Side-chain edits in a nanobody designed against a Lautropia helix-hairpin-helix protein

The target was a helix-hairpin-helix domain-containing protein from Lautropia, possibly a single domain of it. The site comprised loops, neighbouring helical residues and the C-terminal tail. All structures and binding effects described here, however plausible, were computed rather than measured.

Target sequence: MKHAGEKMKDKVSGKASAVSGKTQSTTDASKAGITGKLDLNSASESELAQLPGIGEARAKAIVKGRPYTGKDDLKTKKIIPASVYDKIKDRVIAHQR

Starting nanobody: QVQLQESGGGLVQAGGSLRLSCAASGRISSFAWMGWYRQAPGKERELVATIFSGGRTQYADSVRGRFTIARDNAKNTVYLQMNSLNPEDTAVYYCNAVEYDRRLERGIPYWGQGTQVTVSS

Structure prediction before any mutation:
Amino acid sequence: MKHAGEKMKDKVSGKASAVSGKTQSTTDASKAGITGKLDLNSASESELAQLPGIGEARAKAIVKGRPYTGKDDLKTKKIIPASVYDKIKDRVIAHQR
Amino acid sequence: QVQLQESGGGLVQAGGSLRLSCAASGRISSFAWMGWYRQAPGKERELVATIFSGGRTQYADSVRGRFTIARDNAKNTVYLQMNSLNPEDTAVYYCNAVEYDRRLERGIPYWGQGTQVTVSS
């Protein structure tokens, strides 16, 4: 019986680039394979605020209006104007796990 | 299809407590979220509390700290514990459940028939 001890412990010490939160988005893209849709019921205000036409005020309004049964609730609950909804409707989903 | 049956409503004195139950015919762990809404005479139905499938909860400001939503998967039931009731809590309370449909990318809502809660002074 052989223990797998031949794996070198640390090989690299200076390779870890501690970059700011921008690398977070790269990691997210790698994990999903493609950019996924934002979930209106669980996404953070900062994630929502990155959508076109969605700023901090609209992101807060989206969170306040939870829960959503479908993304078109953003229009029927008058959370955002129809023109803004049309810009984001393919980037969002109303799901909650 | 899915049926929701509320119970536990009734008449209670101000300052009292009441526990509403909502039994579901389907497994409640498979709903995206369940919740309680209420409607007083002459007013629009308003959200009271929500519990999401992961266990996260949310409450209307008017009930925060007084009401608690909880679920019991073994009994397939969602509860609303209502404490420190006042006459403004008088309403018909509706259980709600939403089942996510992947093909439609939307929740399919189900509603109970409602249970009356009356808080007397």

Numbering was sequential along each chain, not by an antibody scheme, and all edits were in the binder. Initially, the binder's Trp33 (CDR1), Leu47 (framework) and Phe52 (CDR2) surrounded target Pro67, while CDR3 reached target Thr69, Asp72 and His95.

Mutant 1. Introduced into the starting design, Trp33Phe, Gly54Asp and Ile108Leu were predicted to boost binding. Phe33 kept the tryptophan's contacts with target Pro67 and Thr69 and added Tyr68, perhaps because a smaller ring fitted this loop better. Asp54 (CDR2) rested against target Arg97, which glycine had only grazed, while position 108 (CDR3) still had no stable contact. Binder Thr50 gained contact with target Pro67, and binder Gln58 moved its backbone hydrogen bond from target Arg66 to Val63. No edit could be credited alone, and all three were carried forward.

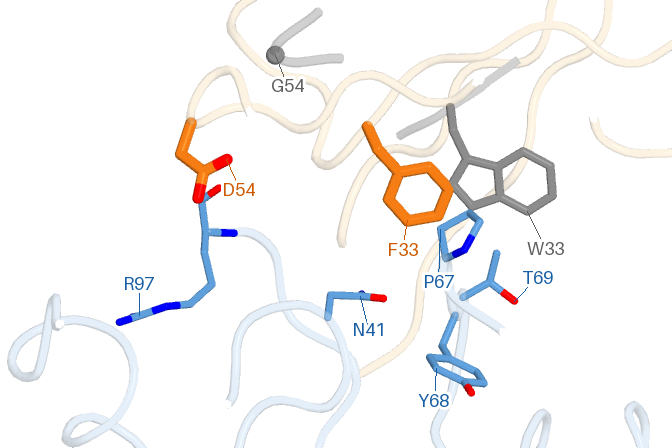
Trp33Phe and Gly54Asp near target Pro67, Tyr68, Thr69 and Arg97, with old side chains gray, new ones orange and target residues blue. Throughout, dashed lines are the polar contacts of just the one model drawn; the text follows the consensus of the predictions, so the two can differ.

Mutant 2. With Thr50Val and Gln58Trp, both in CDR2, the nanobody was expected to bind far more weakly than the best design so far. Thr50 had touched target Pro67, and Gln58 had hydrogen-bonded to the target's Val63 backbone. A bulky indole may have been unable to replace the flexible amide, but no reliable complex emerged to show this.

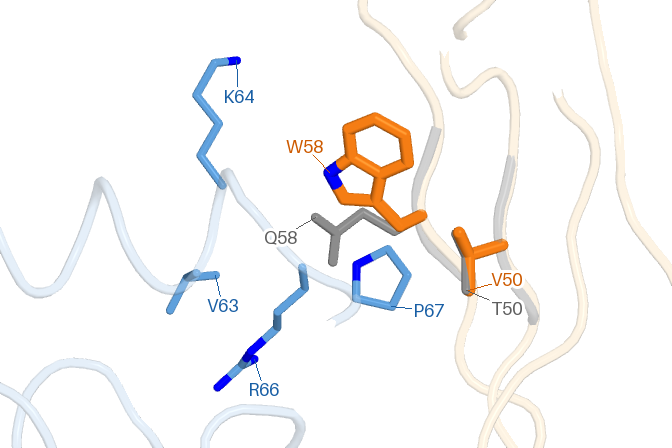
Gln58Trp and Thr50Val, overlaid on the earlier pose, near target Val63 and Pro67.

Mutant 3. After Ala32Leu, Phe33Pro and Arg106Ser, predicted affinity fell steeply. Ala32 (CDR1) had touched target Gln96, and Phe33 had covered target Pro67 to Thr69. Arg106 (CDR3) had hydrogen-bonded to target Thr69, touched Gly70 and formed a salt bridge with Asp72. The mutant could not be placed dependably, possibly because proline removed the aromatic ring and constrained the backbone.

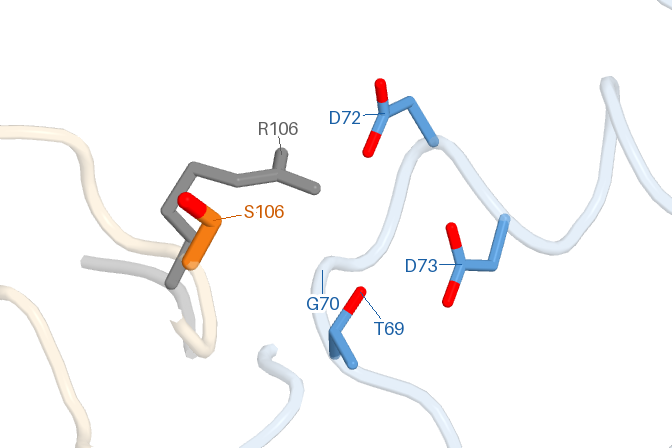
Arg106Ser, overlaid on the earlier pose, beside target Thr69, Gly70 and Asp72.

Mutant 4. Modelling suggested that Ala32Lys, Phe33Tyr and Tyr100Phe greatly loosened binding, leaving the pose uncertain. A long, charged side chain replaced the methyl group beside target Gln96, the ring against target Pro67 gained a hydroxyl, and the CDR3 ring against target His95 lost one. The aromatic swaps looked conservative, but their effects could not be separated from the lysine's.

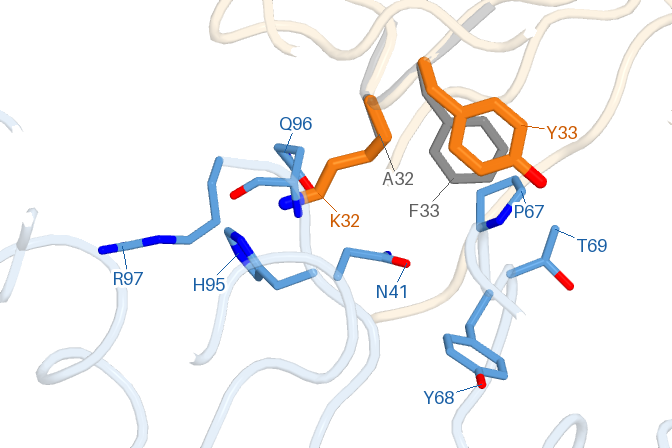
Phe33Tyr and Ala32Lys, overlaid on the earlier pose, near target Pro67, Tyr68 and Gln96.

Mutant 5. In silico, the affinity of the Ala32Ser and Gly107Glu mutant declined sharply, and no convincing complex formed. Serine added polarity beside target Gln96. Gly107 (CDR3) had made a backbone-to-backbone hydrogen bond with target Thr69, a close approach that may have left little room for a side chain.

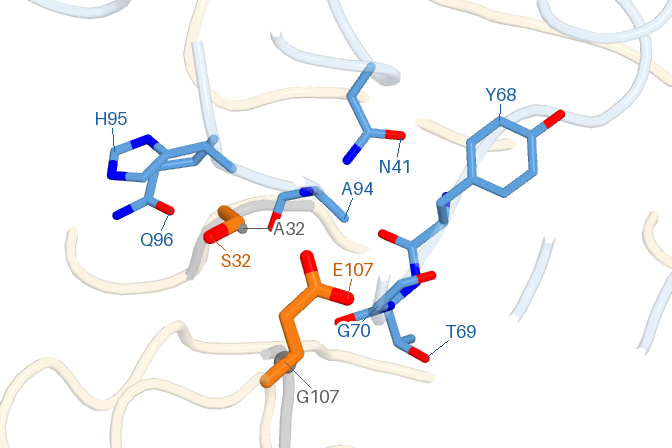
Gly107Glu and Ala32Ser, overlaid on the earlier pose, near target Thr69 and Gln96.

Mutant 6. For Ser53Asn with Arg106Gln, predicted binding improved. Asn53 (CDR2), like the serine, only brushed target Gln96 and Arg97. Gln106 gave up the hydrogen bond to target Thr69 and the salt bridge with Asp72, keeping just a light touch on Thr69 and Gly70. Binder Val98 also lost its packing against target Thr69. These contacts did not explain the gain. Both edits were carried forward.

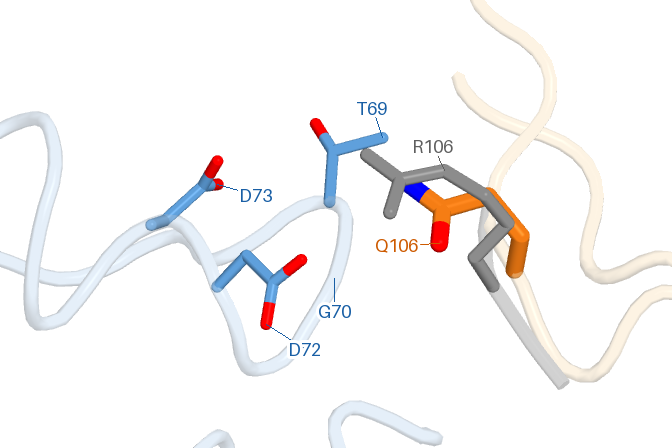
Arg106Gln beside target Thr69, Gly70, Asp72 and Asp73.

Mutant 7. Swapped into the best design so far, Thr50Met and Arg56Tyr were predicted to impair binding severely. Arg56 (CDR2) had hydrogen-bonded to target Gln96 and the Asn41 backbone and lain against Ser42, despite the nearby like charge of target Arg66. Tyrosine probably could not reproduce these bonds, and methionine may have crowded target Pro67. The new contacts could not be established.

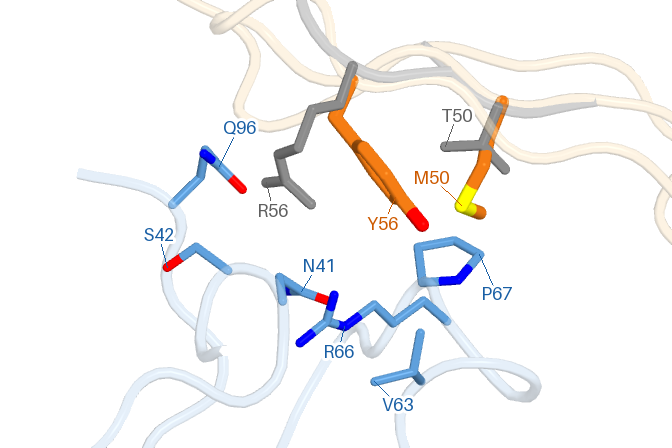
Arg56Tyr and Thr50Met, overlaid on the earlier pose, near target Asn41, Ser42 and Pro67.

Mutant 8. The Ser29Gly, Phe33Gly and Val98Ser mutant was expected to bind much more weakly, and its position on the target was unresolved. Ser29 (CDR1) and Val98 (CDR3) had made only marginal contact with target Arg97 and Thr69, respectively. Removing the ring that covered target Pro67 and Tyr68 therefore seemed the likeliest cause, although two new glycines could also have loosened CDR1.

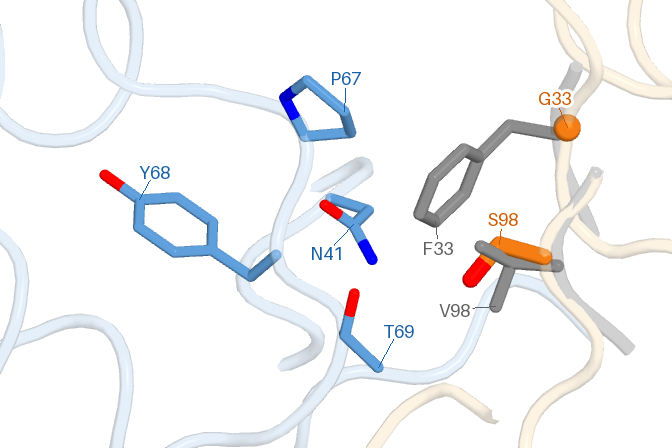
Phe33Gly and Val98Ser, overlaid on the earlier pose, near target Pro67, Tyr68 and Thr69.

Mutant 9. With Phe33Leu, Asp54Arg and Tyr100Phe, computed affinity dropped markedly, and no trustworthy pose was found. Leucine offered no flat face to target Pro67 and Tyr68, and the ring beside target His95 lost its hydroxyl. Asp54 had by now been hydrogen-bonding to target Gln96, and reversing its charge near target Arg97 may have introduced repulsion.

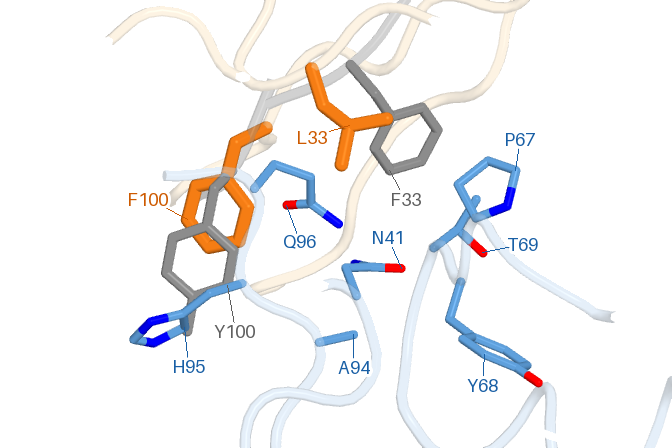
Phe33Leu and Tyr100Phe near target Pro67, Tyr68 and His95.

Mutant 10. The models indicated that Asp54Ser, Gln58Phe and Gly107Ser weakened binding greatly. All three original residues had formed hydrogen bonds: Asp54 with target Gln96, Gln58 with the target backbone at Val63 and Lys64, and Gly107 with the target backbone at Thr69. A phenyl ring cannot make the glutamine's bonds, but without a credible complex the loss could not be assigned to one edit.

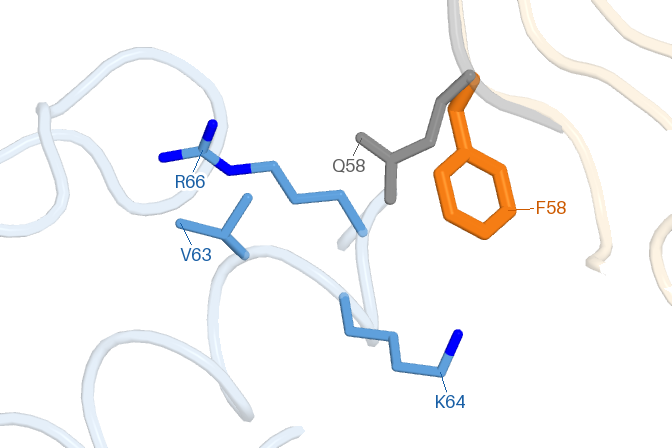
Gln58Phe, overlaid on the earlier pose, beside target Val63, Lys64 and Arg66.

Mutant 11. In silico, Ser29Asn, Phe52His and Asn53Gly lowered affinity far below that of the best design so far, leaving no well-defined pose. Ser29 and Asn53 had merely skimmed the target's tail, whereas Phe52 had contacted target Asn41, Arg66, Pro67 and Gln96. The smaller, more polar histidine may have filled this central space poorly.

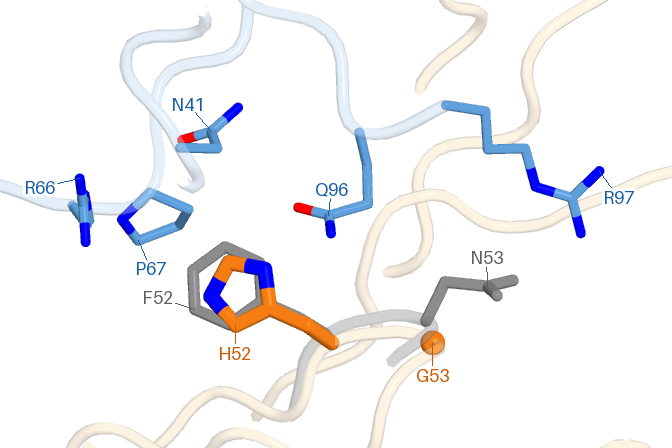
Phe52His and Asn53Gly, overlaid on the earlier pose, near target Asn41, Arg66, Pro67 and Gln96.

Mutant 12. For Phe33Leu with Asn53Tyr, predicted binding deteriorated substantially, although the complex could still be modelled. Leu33 retained target Pro67 but lost Tyr68. Tyr53 lay against target Arg97, which asparagine had hardly reached, and binder Gln58 gained contact with target Arg66. These additions apparently did not offset the reduced coverage of the loop, though the tyrosine could itself have been unfavourable.

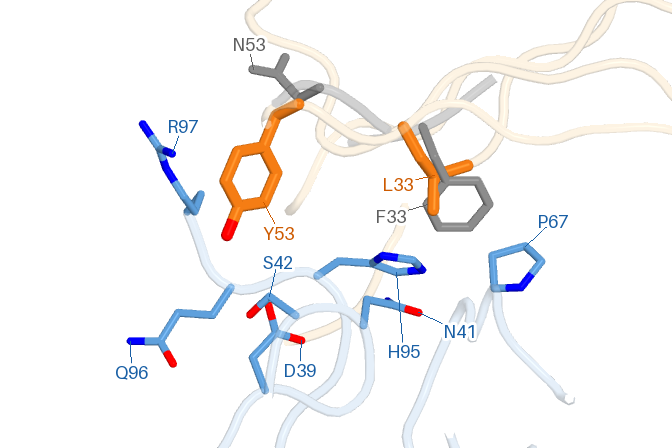
Phe33Leu and Asn53Tyr near target Pro67, Gln96 and Arg97.

Mutant 13. Placed in the best design so far, Thr50Ile and Arg56Leu were predicted to damage binding heavily, and the docking became uncertain. Isoleucine added bulk beside target Pro67, while leucine could not supply the arginine's hydrogen bonds to target Asn41 and Gln96. Removing the like charge near target Arg66 seemingly did not compensate.

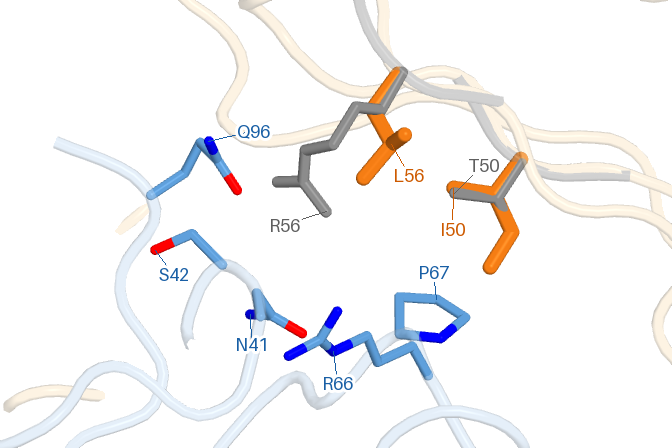
Arg56Leu and Thr50Ile, overlaid on the earlier pose, near target Asn41, Arg66 and Pro67.

Mutant 14. The Glu99Tyr, Tyr100Ser and Gln106Arg mutant, edited only in CDR3, was expected to bind more tightly than the best design so far. Position 99 had no lasting contact before or after. Ser100 still touched target His95, so that contact did not require a ring. The restored Arg106 settled against target Thr69 and Gly70 and formed a salt bridge, this time with Asp73. That pairing plausibly helped but was not tested alone. All three edits were carried forward.

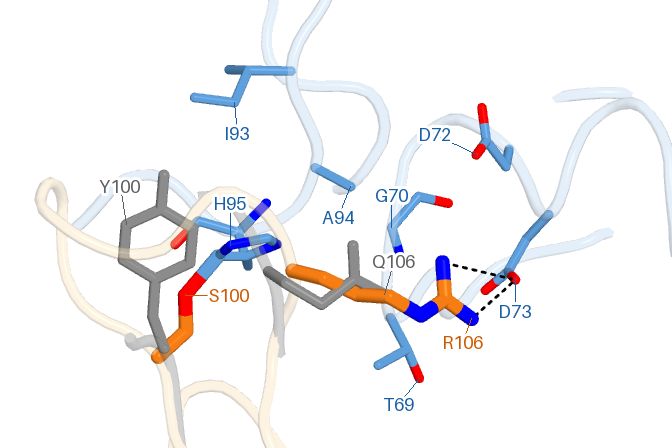
Tyr100Ser and Gln106Arg near target Thr69, Gly70, Asp73 and His95.

Mutant 15. Following Arg56Val and Leu104Asp, predicted affinity decreased drastically, with no reliable placement on the target. Leu104 (CDR3) had made no consistent contact, whereas Arg56 had bonded to the target's Asn41 backbone and touched Ser42. The short, nonpolar valine was thus the likelier cause, although aspartate could have altered the CDR3 loop.

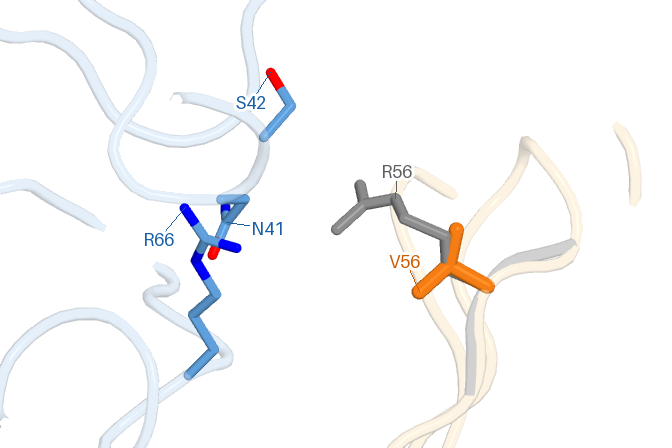
Arg56Val, overlaid on the earlier pose, beside target Asn41, Ser42 and Arg66.

Mutant 16. Modelling suggested that Ser30Tyr, Phe33Val and Arg106Tyr loosened binding considerably, and the arrangement of the complex was unclear. Ser30 (CDR1) had hydrogen-bonded through its backbone to target Arg97, a bond that tyrosine could in principle keep. Valine, however, offered less surface to target Pro67 and Tyr68, and Tyr106 lacked the charge to pair with target Asp73.

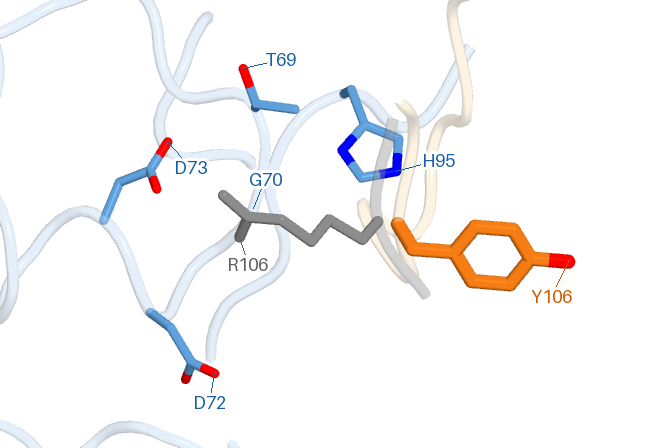
Arg106Tyr, overlaid on the earlier pose, beside target Thr69, Gly70 and Asp73.

Mutant 14 was the best design overall. It was predicted to bind far better than the starting nanobody, with moderate confidence in the interface, and differed from it by Trp33Phe, Ser53Asn, Gly54Asp, Glu99Tyr, Tyr100Ser and Ile108Leu.

Final nanobody: QVQLQESGGGLVQAGGSLRLSCAASGRISSFAFMGWYRQAPGKERELVATIFNDGRTQYADSVRGRFTIARDNAKNTVYLQMNSLNPEDTAVYYCNAVYSDRRLERGLPYWGQGTQVTVSS

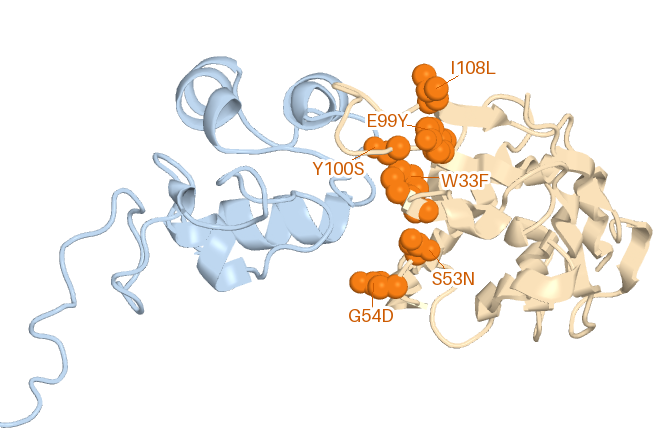
The whole final complex, with the target pale blue, the binder pale orange and side chains that differ from the start as orange spheres.

Because edits always came in groups, preferences at individual positions remained inferences. The predictions favoured enclosing target Pro67 with the binder's aromatic Phe33 and Phe52 and compact Thr50, with Phe33 also reaching target Tyr68. Around this core they favoured hydrogen bonds to the target backbone, from binder Arg56 to Asn41, Gln58 to Val63 and Lys64, and Gly107 to Thr69. Binder Ser30 and Ser100 met the target's tail at Arg97 and His95. Salt bridges joined framework Asp61 to target Lys64 and binder Arg106 to target Asp73, although glutamine was also tolerated at 106.

The predictions disfavoured mutants with nonaromatic residues at binder position 33, histidine at 52, hydrophobic replacements at 50, 56 or 58, or any substitute tried for Ala32 or Gly107. Overall, they favoured a snug aromatic contact on the target's proline loop, bordered by polar groups able to reach its exposed backbone.